# Fitting a nanobody to an archaeal acyltransferase

A lysine projects from a helix of the target, an archaeal acyltransferase, and meets two tyrosines, a tryptophan, an asparagine and an aspartate of the starting nanobody. All structures and binding outcomes here are computed predictions, not measurements.

Target sequence, possibly one domain of the protein: MVEDNVIIGGGVIILPDITIKENSVIAAGSIVTKDVPSDTVVSGFPAKFMMTRKEYEAKKKLFIESKQHKRNKP

Starting nanobody: QVQLVESGGGLVQAGGSLRLSCAASGFISSNSIMYWYRQAPGKEREWVAAIHWDNGYTRYADSVKGRFTISRDNAKNTVYLQMNSLKPEDTAVYYCNVDQWRGDLPLASYWGQGTQVTVSA

The predicted pose of the binder on its target:
């Protein structure tokens, strides 16, 4: 079962009878062998906690900003 | 797999300076962002600074702007934090962190073991 606002990366494998709780993120290439708690980012094989959803959103914003620059910040 | 080792911590008087190093082993992709975090006793870990590995884009927490400078040396697989005008409230264990990205999703995140910085009044 996959709950609301879940992001699943490419190439993810989810075993049977697993719940992916709301607002979680599954990093690309992960193998999910246990239920995923809400508001977490998991990665790997087996998938394990990487960071909170809040940390991910902050890091994603910075990552996007960094791609828009040619040099160190003005 | 990436391993990170911080160094350069120590005891310094307020107003002093320290330079931290974070040596990485393993491949650091061009889409990686390297971070400094710190954690004081009894407090949550807080973000300090970030640098994009390839293009050198930097960001700083408001509490350290103008005092701390993050830099990298790609040839040595190393990130630095120059800390100037140190204050007692900068006392913490400083951690190096790297995120690797594929598209808009994190692929991996690695942490060092930390280095202690103590700033005496």
């Amino acid at each position: 079962m996959v709950e609301d606002n879940v992001i699943i990366g490419g190439g993810v494998i989810i075993l049977p009878d697993i719940t992916i709780k709301e607002n979680s993120v599954i990093a690309a290439g992960s193998i999910v062998t246990k239920d995923v708690p809400s508001d977490t980012v998991v990665s790997g094989f087996p998938a394990k906690f990487m960071m909170t959803r809040k940390e991910y959103e902050a890091k994603k914003k910075l990552f996007i900003e960094s791609k828009q620059h040619k040099r160190n910040k003005p | 797999q990436v391993q990170l080792v911080e160094s350069g911590g120590g005891l310094v008087q307020a107003g002093g300076s320290l330079r931290l190093s974070c040596a990485a082993s393993g491949f650091i992709s061009s889409n990686s962002i390297m971070y400094w975090y710190r954690q004081a006793p009894g407090k949550e870990r807080e973000w300090v600074a970030a640098i994009h590995w390839d293009n050198g884009y930097t960001r700083y927490a408001d509490s350290v702007k103008g005092r701390f400078t993050i830099s990298r040396d790609n040839a040595k697989n190393t990130v630095y934090l120059q800390m100037n005008s140190l204050k007692p409230e900068d006392t913490a264990v400083y951690y190096c962190n790297v995120d690797q990205w594929r598209g808009d999703l994190p692929l991996a995140s690695y942490w060092g073991q930390g280095t202690q910085v103590t700033v005496s009044a």

That lysine is target K59. Along its helix, the binder's CDR1 loop covers target L62 and F63, while CDR2 meets target E65 and S66. CDR3 reaches across target Y56 to the strand residues S43 and M50. Numbering is sequential along each chain and follows no antibody scheme.

Every change is made in the binder. Each mutant is compared with its parent, the best design so far, and its changes carry forward only if predicted binding improves.

## The central helix and neighboring strands

Binder I33 rests against target L62 and F63, and binder N97 hydrogen-bonds to target K59. Would ordering I to L at position 33 with N to D at position 97 give a better predicted binder?

Result: No, an equivalent one. L33 covers the same pair and D97 forms a salt bridge with target K59, while binder A50 loses target L62. The lysine already pairs with binder D99, so a second acid may add little.

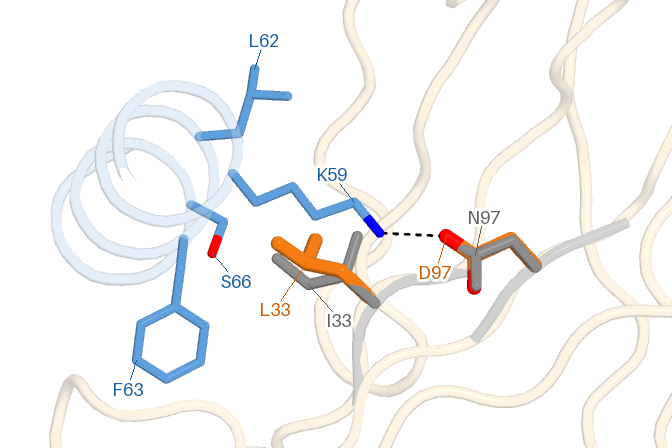
I to L at 33 and N to D at 97, with old side chains gray, new ones orange, and target K59, L62, F63 and S66 blue. Here and below, any dashes link polar atoms that lie close in one sampled model; the text counts only contacts that most of the models share.

Binder L105 lies against target I7 and Y56. Does L to Q at position 105 sacrifice predicted binding strength?

Result: No, it is preserved. Glutamine only grazes target G9, G10 and A28, and binder N31 gains a hydrogen bond to target K67. Either the leucine's packing matters little or the new bond offsets its loss.

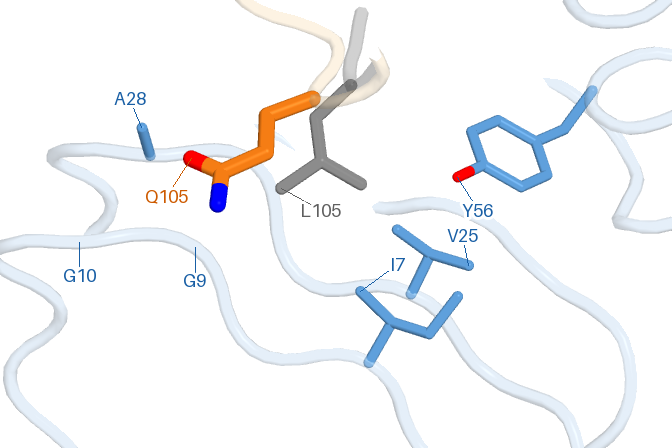
L to Q at 105, near target I7, G9, A28 and Y56.

Binder S32 has no lasting contact with the target. With S to A at position 32, is the binder expected to become less sticky?

Result: No, it is predicted to be about equally sticky. Alanine also stays clear of the target. The salt bridge from binder R45 to target E55 disappears without evident cost.

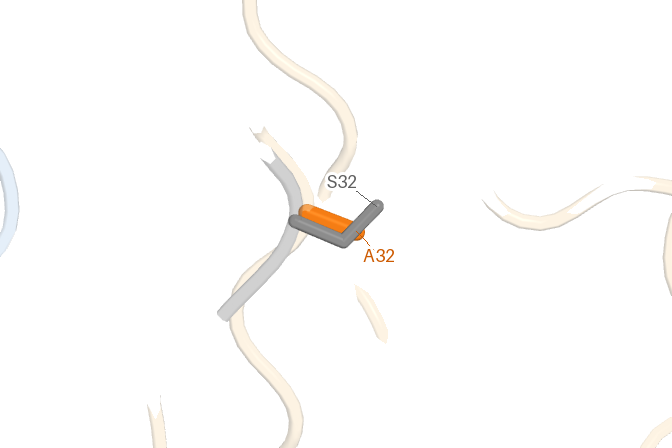
S to A at 32, with no target residue close enough to draw.

Binder I33 touches target L62 and F63, and binder D99 pairs with target K59. Binder L105 meets target I7 and Y56, while binder A108 skims target M50. What happens with I to W at position 33, D to W at 99, L to I at 105 and A to Y at 108?

Result: Predicted binding gets far weaker, and no reliable bound arrangement emerges. Crowding by three large rings and loss of the salt bridge are plausible causes, but cannot be separated.

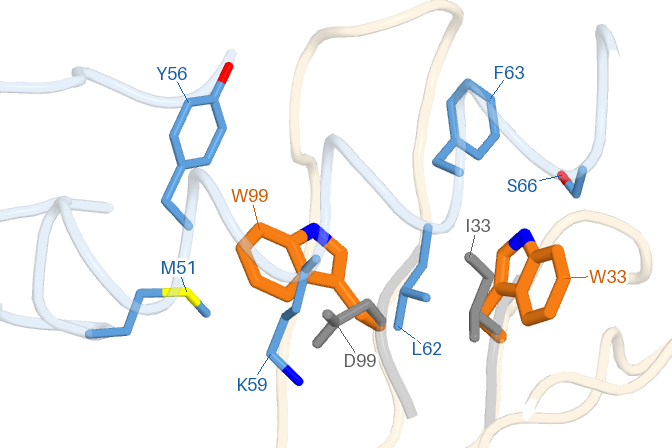
D to W at 99 and I to W at 33, near target Y56, K59, L62 and F63.

Binder S109 sits against target M50. Would S to D at position 109 make a better predicted binder?

Result: No, a comparable one. D109 touches target M50 and M51 and forms a salt bridge with target K59. As at position 97, another acid near this lysine seems to bring no net benefit.

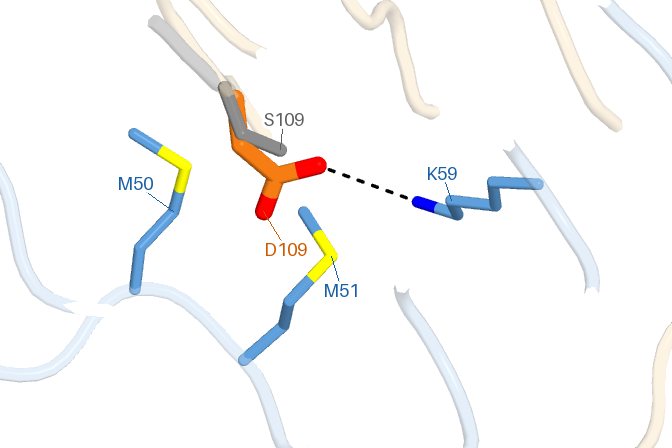
S to D at 109, beside target M50, M51 and K59.

Binder N31 brushes target F63, and binder P106 nestles against target M50 and Y56. Does N to Y at position 31 with P to F at 106 cost binding strength?

Result: No, modelled strength holds. Y31 remains marginal, while F106 adds target A27, V41 and M51 and a backbone hydrogen bond with target A28. However, binder W101 loses target K59, and binder D104 loses its bond to target Y56, so gains and losses may cancel.

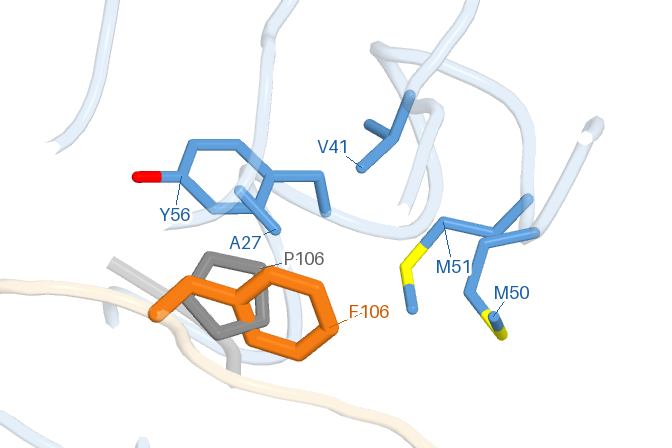
P to F at 106, among target A27, V41, M50, M51 and Y56.

## The helix end and the CDR3 contacts

Binder N31 grazes target F63, and binder Y57 touches target E65, S66 and H69, hydrogen-bonding to the glutamate. Binder N55 bonds to the backbone of target S66, and the backbone of binder L107 bonds to target S43. Is the binder less sticky with N to K at position 31, N to T at 55, Y to G at 57 and L to I at 107?

Result: No, predicted stickiness is about the same. At 31 and 107 the contacts persist, and T55 leans on target K70. G57 holds no steady contact, and binder A50 loses target L62. The tyrosine appears dispensable in this combination.

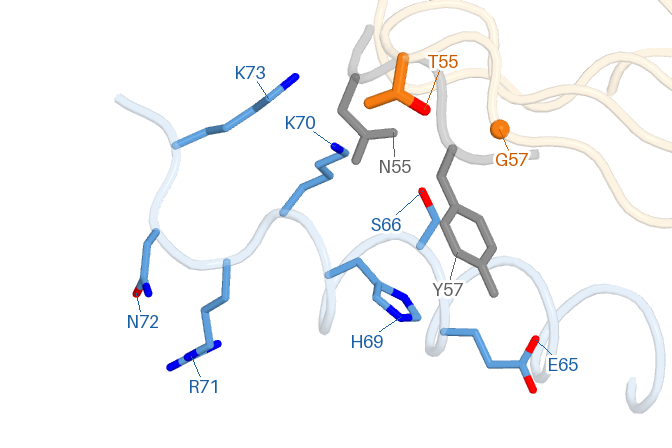
Y to G at 57 and N to T at 55, near target E65, S66, H69 and K70.

Binder W101 spans target Y56, K59, K60 and F63. Binder I33 covers target L62 and F63, binder P106 meets target M50 and Y56, and binder T58 has no regular partner. What happens with I to W at position 33, T to S at 58, W to I at 101 and P to M at 106?

Result: Computed binding weakens, and the binder cannot be placed with confidence. Losing the broad ring at 101 or overfilling position 33 could be responsible, though no contacts are available to confirm either.

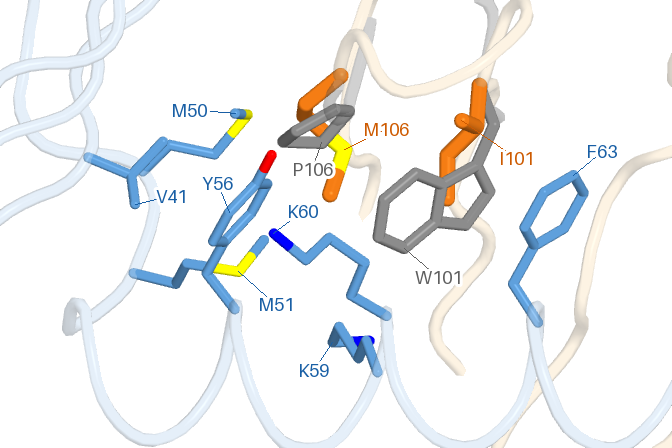
P to M at 106 and W to I at 101, near target M50, Y56, K59 and F63.

Binder L107 hydrogen-bonds to target S43 through its backbone. Would ordering L to R at position 107 give a better binder?

Result: Yes, a better predicted binder, which becomes the parent. R107 keeps the same backbone bond and adds no partner, so the contacts do not explain the gain.

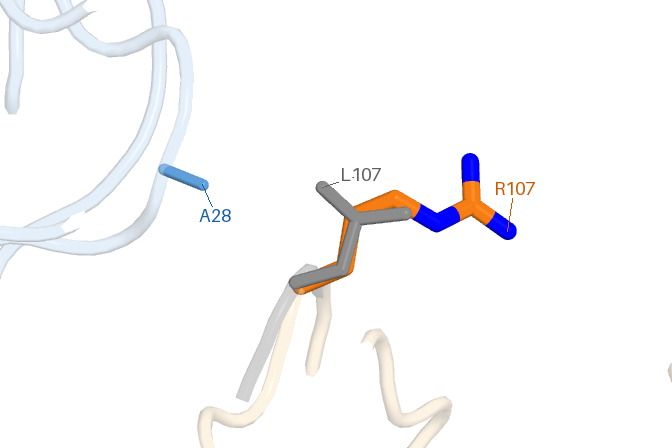
L to R at 107, near target A28.

Binder I33 still meets target L62 and F63, and binder W101 lies across target Y56, K59, K60 and F63. Does I to V at position 33 with W to F at 101 sacrifice strength?

Result: Yes, predicted strength falls. V33 hardly reaches its partners, and F101 retains only target K59 and F63. Binder N31 gains target F63, but hydrogen bonds from binder Y57 and D104 disappear. The two smaller side chains probably cover the helix less completely.

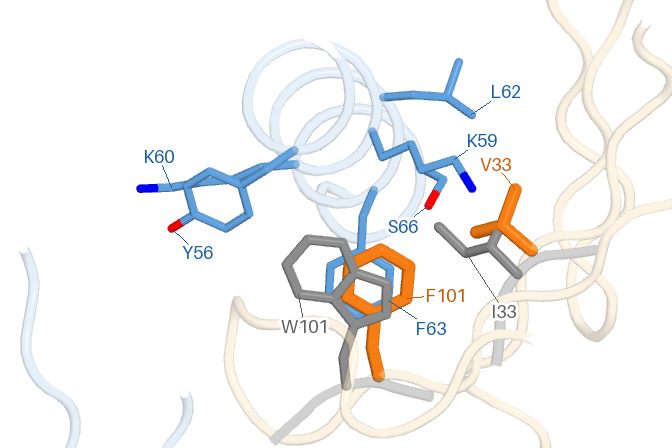
W to F at 101 and I to V at 33, near target Y56, K59, K60, L62 and F63.

In this parent, binder H52 touches target S66 and binder L105 touches target Y56. With H to S at position 52 and L to M at 105, does the binder become less sticky?

Result: No, it is modelled as similarly sticky. S52 only skims target S66, M105 shifts to target V25 and A27, and binder D54 gains a salt bridge with target K67. This looks like an even trade.

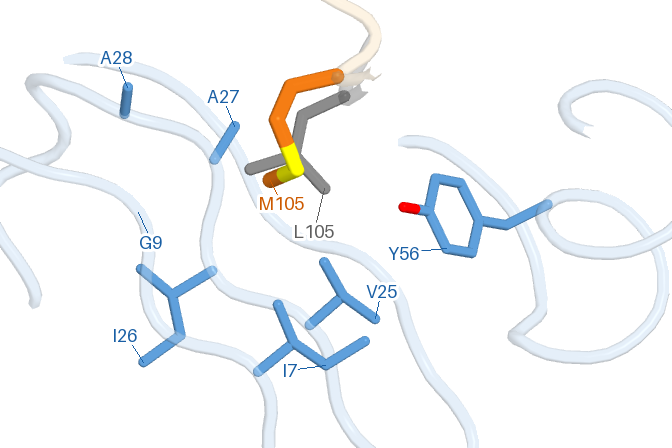
L to M at 105, near target I7, V25, A27 and Y56.

## The polar rim and the helix face

Binder N55 bonds to the backbone of target S66 and touches target K70. Binder D104 makes a backbone hydrogen bond to target Y56 and rests on target K60. What happens with N to G at position 55 and D to A at 104?

Result: Predicted binding gets weaker. G55 loses both partners, and A104 keeps only the backbone bond. Binder G56 gains a backbone bond to target H69, but binder A50 and L105 lose target L62 and Y56, respectively. The accumulated loss of packing may explain the decline.

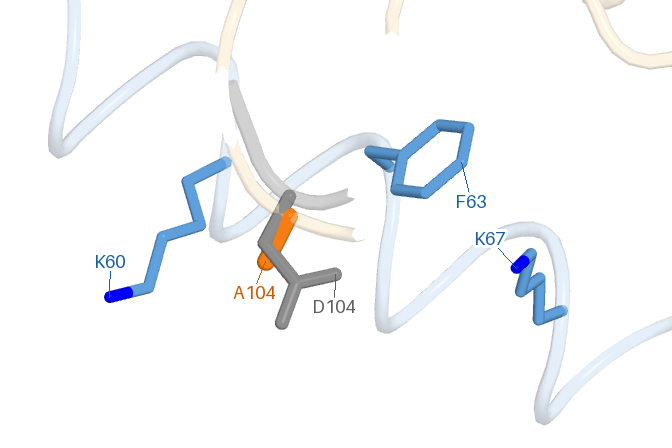
D to A at 104, near target K60, F63 and K67.

Binder N55 meets target S66 and K70, while binder W101 covers target Y56, K59, K60 and F63. Would N to E at position 55 with W to S at 101 give a better binder?

Result: No, a far worse one by prediction, with no trustworthy complex. Serine cannot replace the tryptophan's broad surface, which is a likely cause, although the glutamate may contribute.

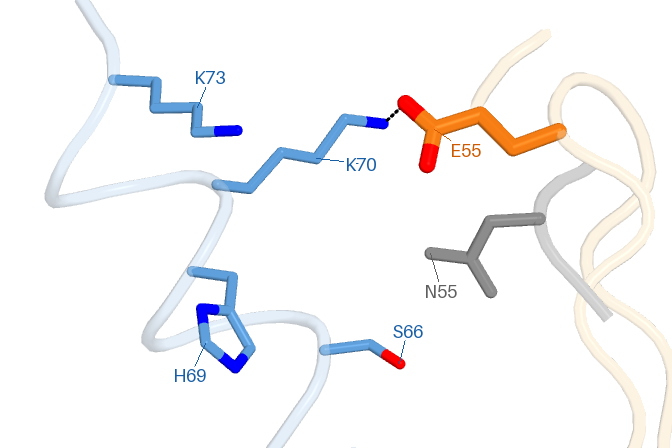
N to E at 55, near target S66, H69, K70 and K73.

Binder H52 rests on target S66, and binder R59 touches target L62 while forming a salt bridge with target E65. Does H to D at position 52 with R to N at 59 sacrifice strength?

Result: No, predicted strength improves, and both changes enter the parent. D52 adds a hydrogen bond to target S66 and a salt bridge with target K67. N59 keeps target L62 and hydrogen-bonds to target E65, while binder I33 and A50 lose that leucine. Short polar groups may suit this rim, though neither change is tested alone.

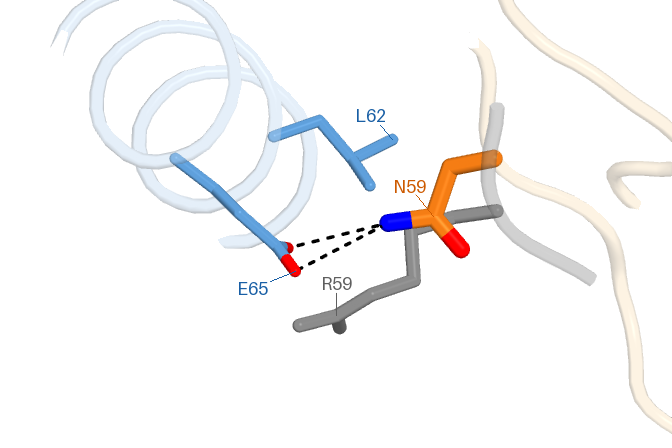
R to N at 59, beside target L62 and E65.

Binder I33 now touches only target F63, and binder N55 meets target S66 and K70. Binder D104 bonds to target Y56 and pairs with target K60, while binder R107 bonds to target S43. Does stickiness drop with I to F at position 33, N to R at 55, D to G at 104 and R to T at 107?

Result: No, the mutant is predicted to be stickier, and all four changes carry forward. F33 spans target L62, F63 and S66. R55 bonds to the backbones of target S66 and H69 and lies against target R71 despite their like charges.

G104 trades the old contacts for a backbone bond to target K60. T107 keeps its bond and adds target A27, and binder L105 gains target V25. Fuller helix coverage and extra hydrogen bonding at its end may help, but the credit belongs to the set.

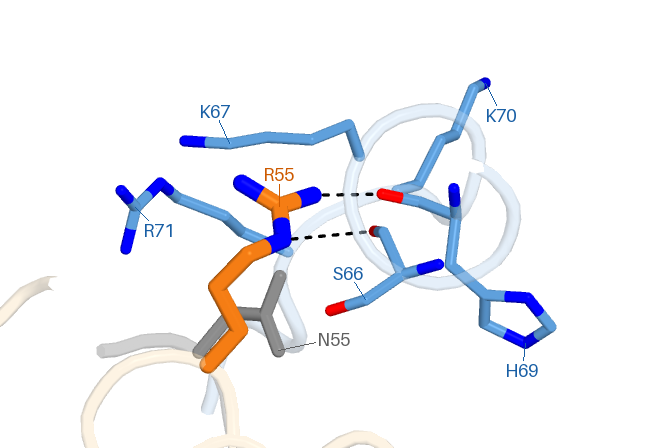
N to R at 55, near target S66, H69, K70 and R71.

Binder Y35 flanks target K59, and binder D52 hydrogen-bonds to target S66. Binder Y57 meets target E65, S66 and H69, and binder S109 touches target M50. What happens with Y to L at position 35, D to L at 52, Y to V at 57 and S to G at 109?

Result: Computed binding becomes far weaker, leaving no dependable structure to inspect. Since an earlier mutant tolerates losing Y57, suspicion leans toward the other changes, such as placing a greasy leucine at the polar rim.

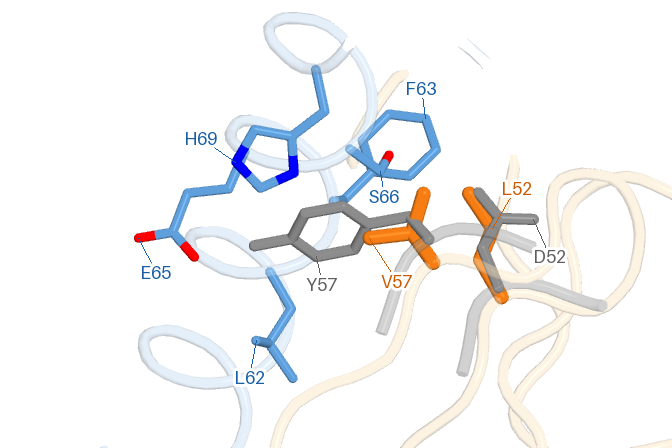
Y to V at 57 and D to L at 52, near target E65, S66 and H69.

Binder F33 covers target L62, F63 and S66, and binder D52 hydrogen-bonds to that serine. Would ordering F to L at position 33 with D to H at 52 give a better binder?

Result: No, a worse predicted binder. L33 no longer reaches target S66, and H52 touches it without a hydrogen bond. Binder Y35 gains target L62, but binder G104 and L105 lose target K60 and V25, respectively. A looser hold around the serine is a plausible reason.

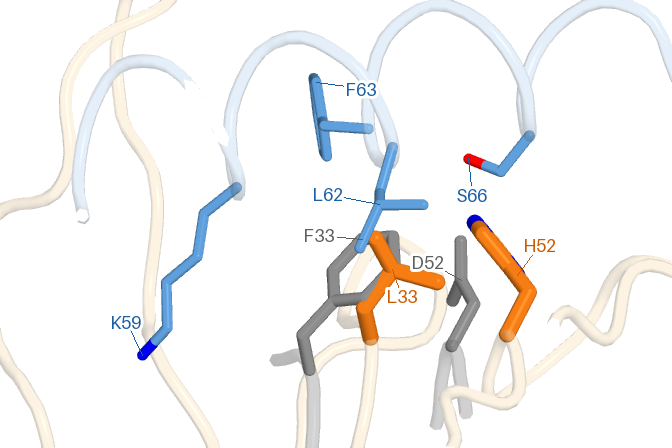
F to L at 33 and D to H at 52, near target K59, L62, F63 and S66.

## The whole interface

The best design carries F33, D52, R55, N59, G104 and T107. Its predicted binding is far better than that of the starting nanobody, with moderate confidence in the modelled interface.

Final nanobody: QVQLVESGGGLVQAGGSLRLSCAASGFISSNSFMYWYRQAPGKEREWVAAIDWDRGYTNYADSVKGRFTISRDNAKNTVYLQMNSLKPEDTAVYYCNVDQWRGGLPTASYWGQGTQVTVSA

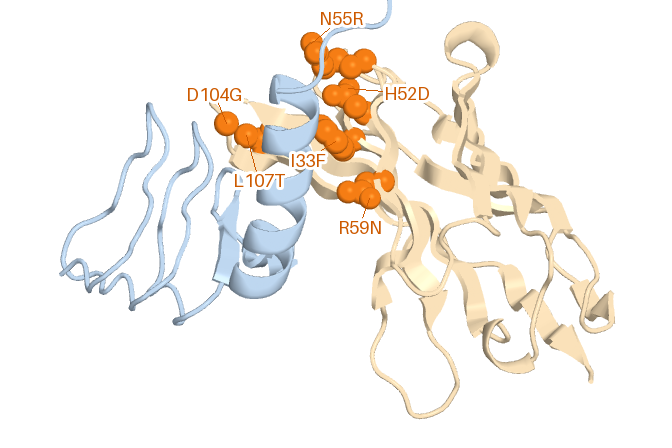
The final complex, with the target pale blue, the binder pale orange and side chains that differ from the start as orange spheres.

The predictions favor aromatic cover for the target helix, with binder W101 across target Y56, K59, K60 and F63, and binder F33 over target L62, F63 and S66. Target K59 stays surrounded by binder Y35, Y37, N97 and D99, and extra acids there bring no clear gain.

At the rim, they favor short polar side chains at binder positions 52 and 59, facing target S66 and E65, with a residue at 55 that reaches the helix end. Binder position 107 bonds to target S43 through its backbone. Arginine there improves on leucine, and threonine serves in the best combination. Binder positions 105, 106 and 109 tolerate some variety, and added contacts there do not ensure better predicted binding.

The predictions argue against shrinking binder W101, placing valine or tryptophan at 33, trimming 55 and 104 together, or stripping several polar and aromatic contacts at once. Each of these warnings comes from combined changes, so the blame on any single position remains an inference.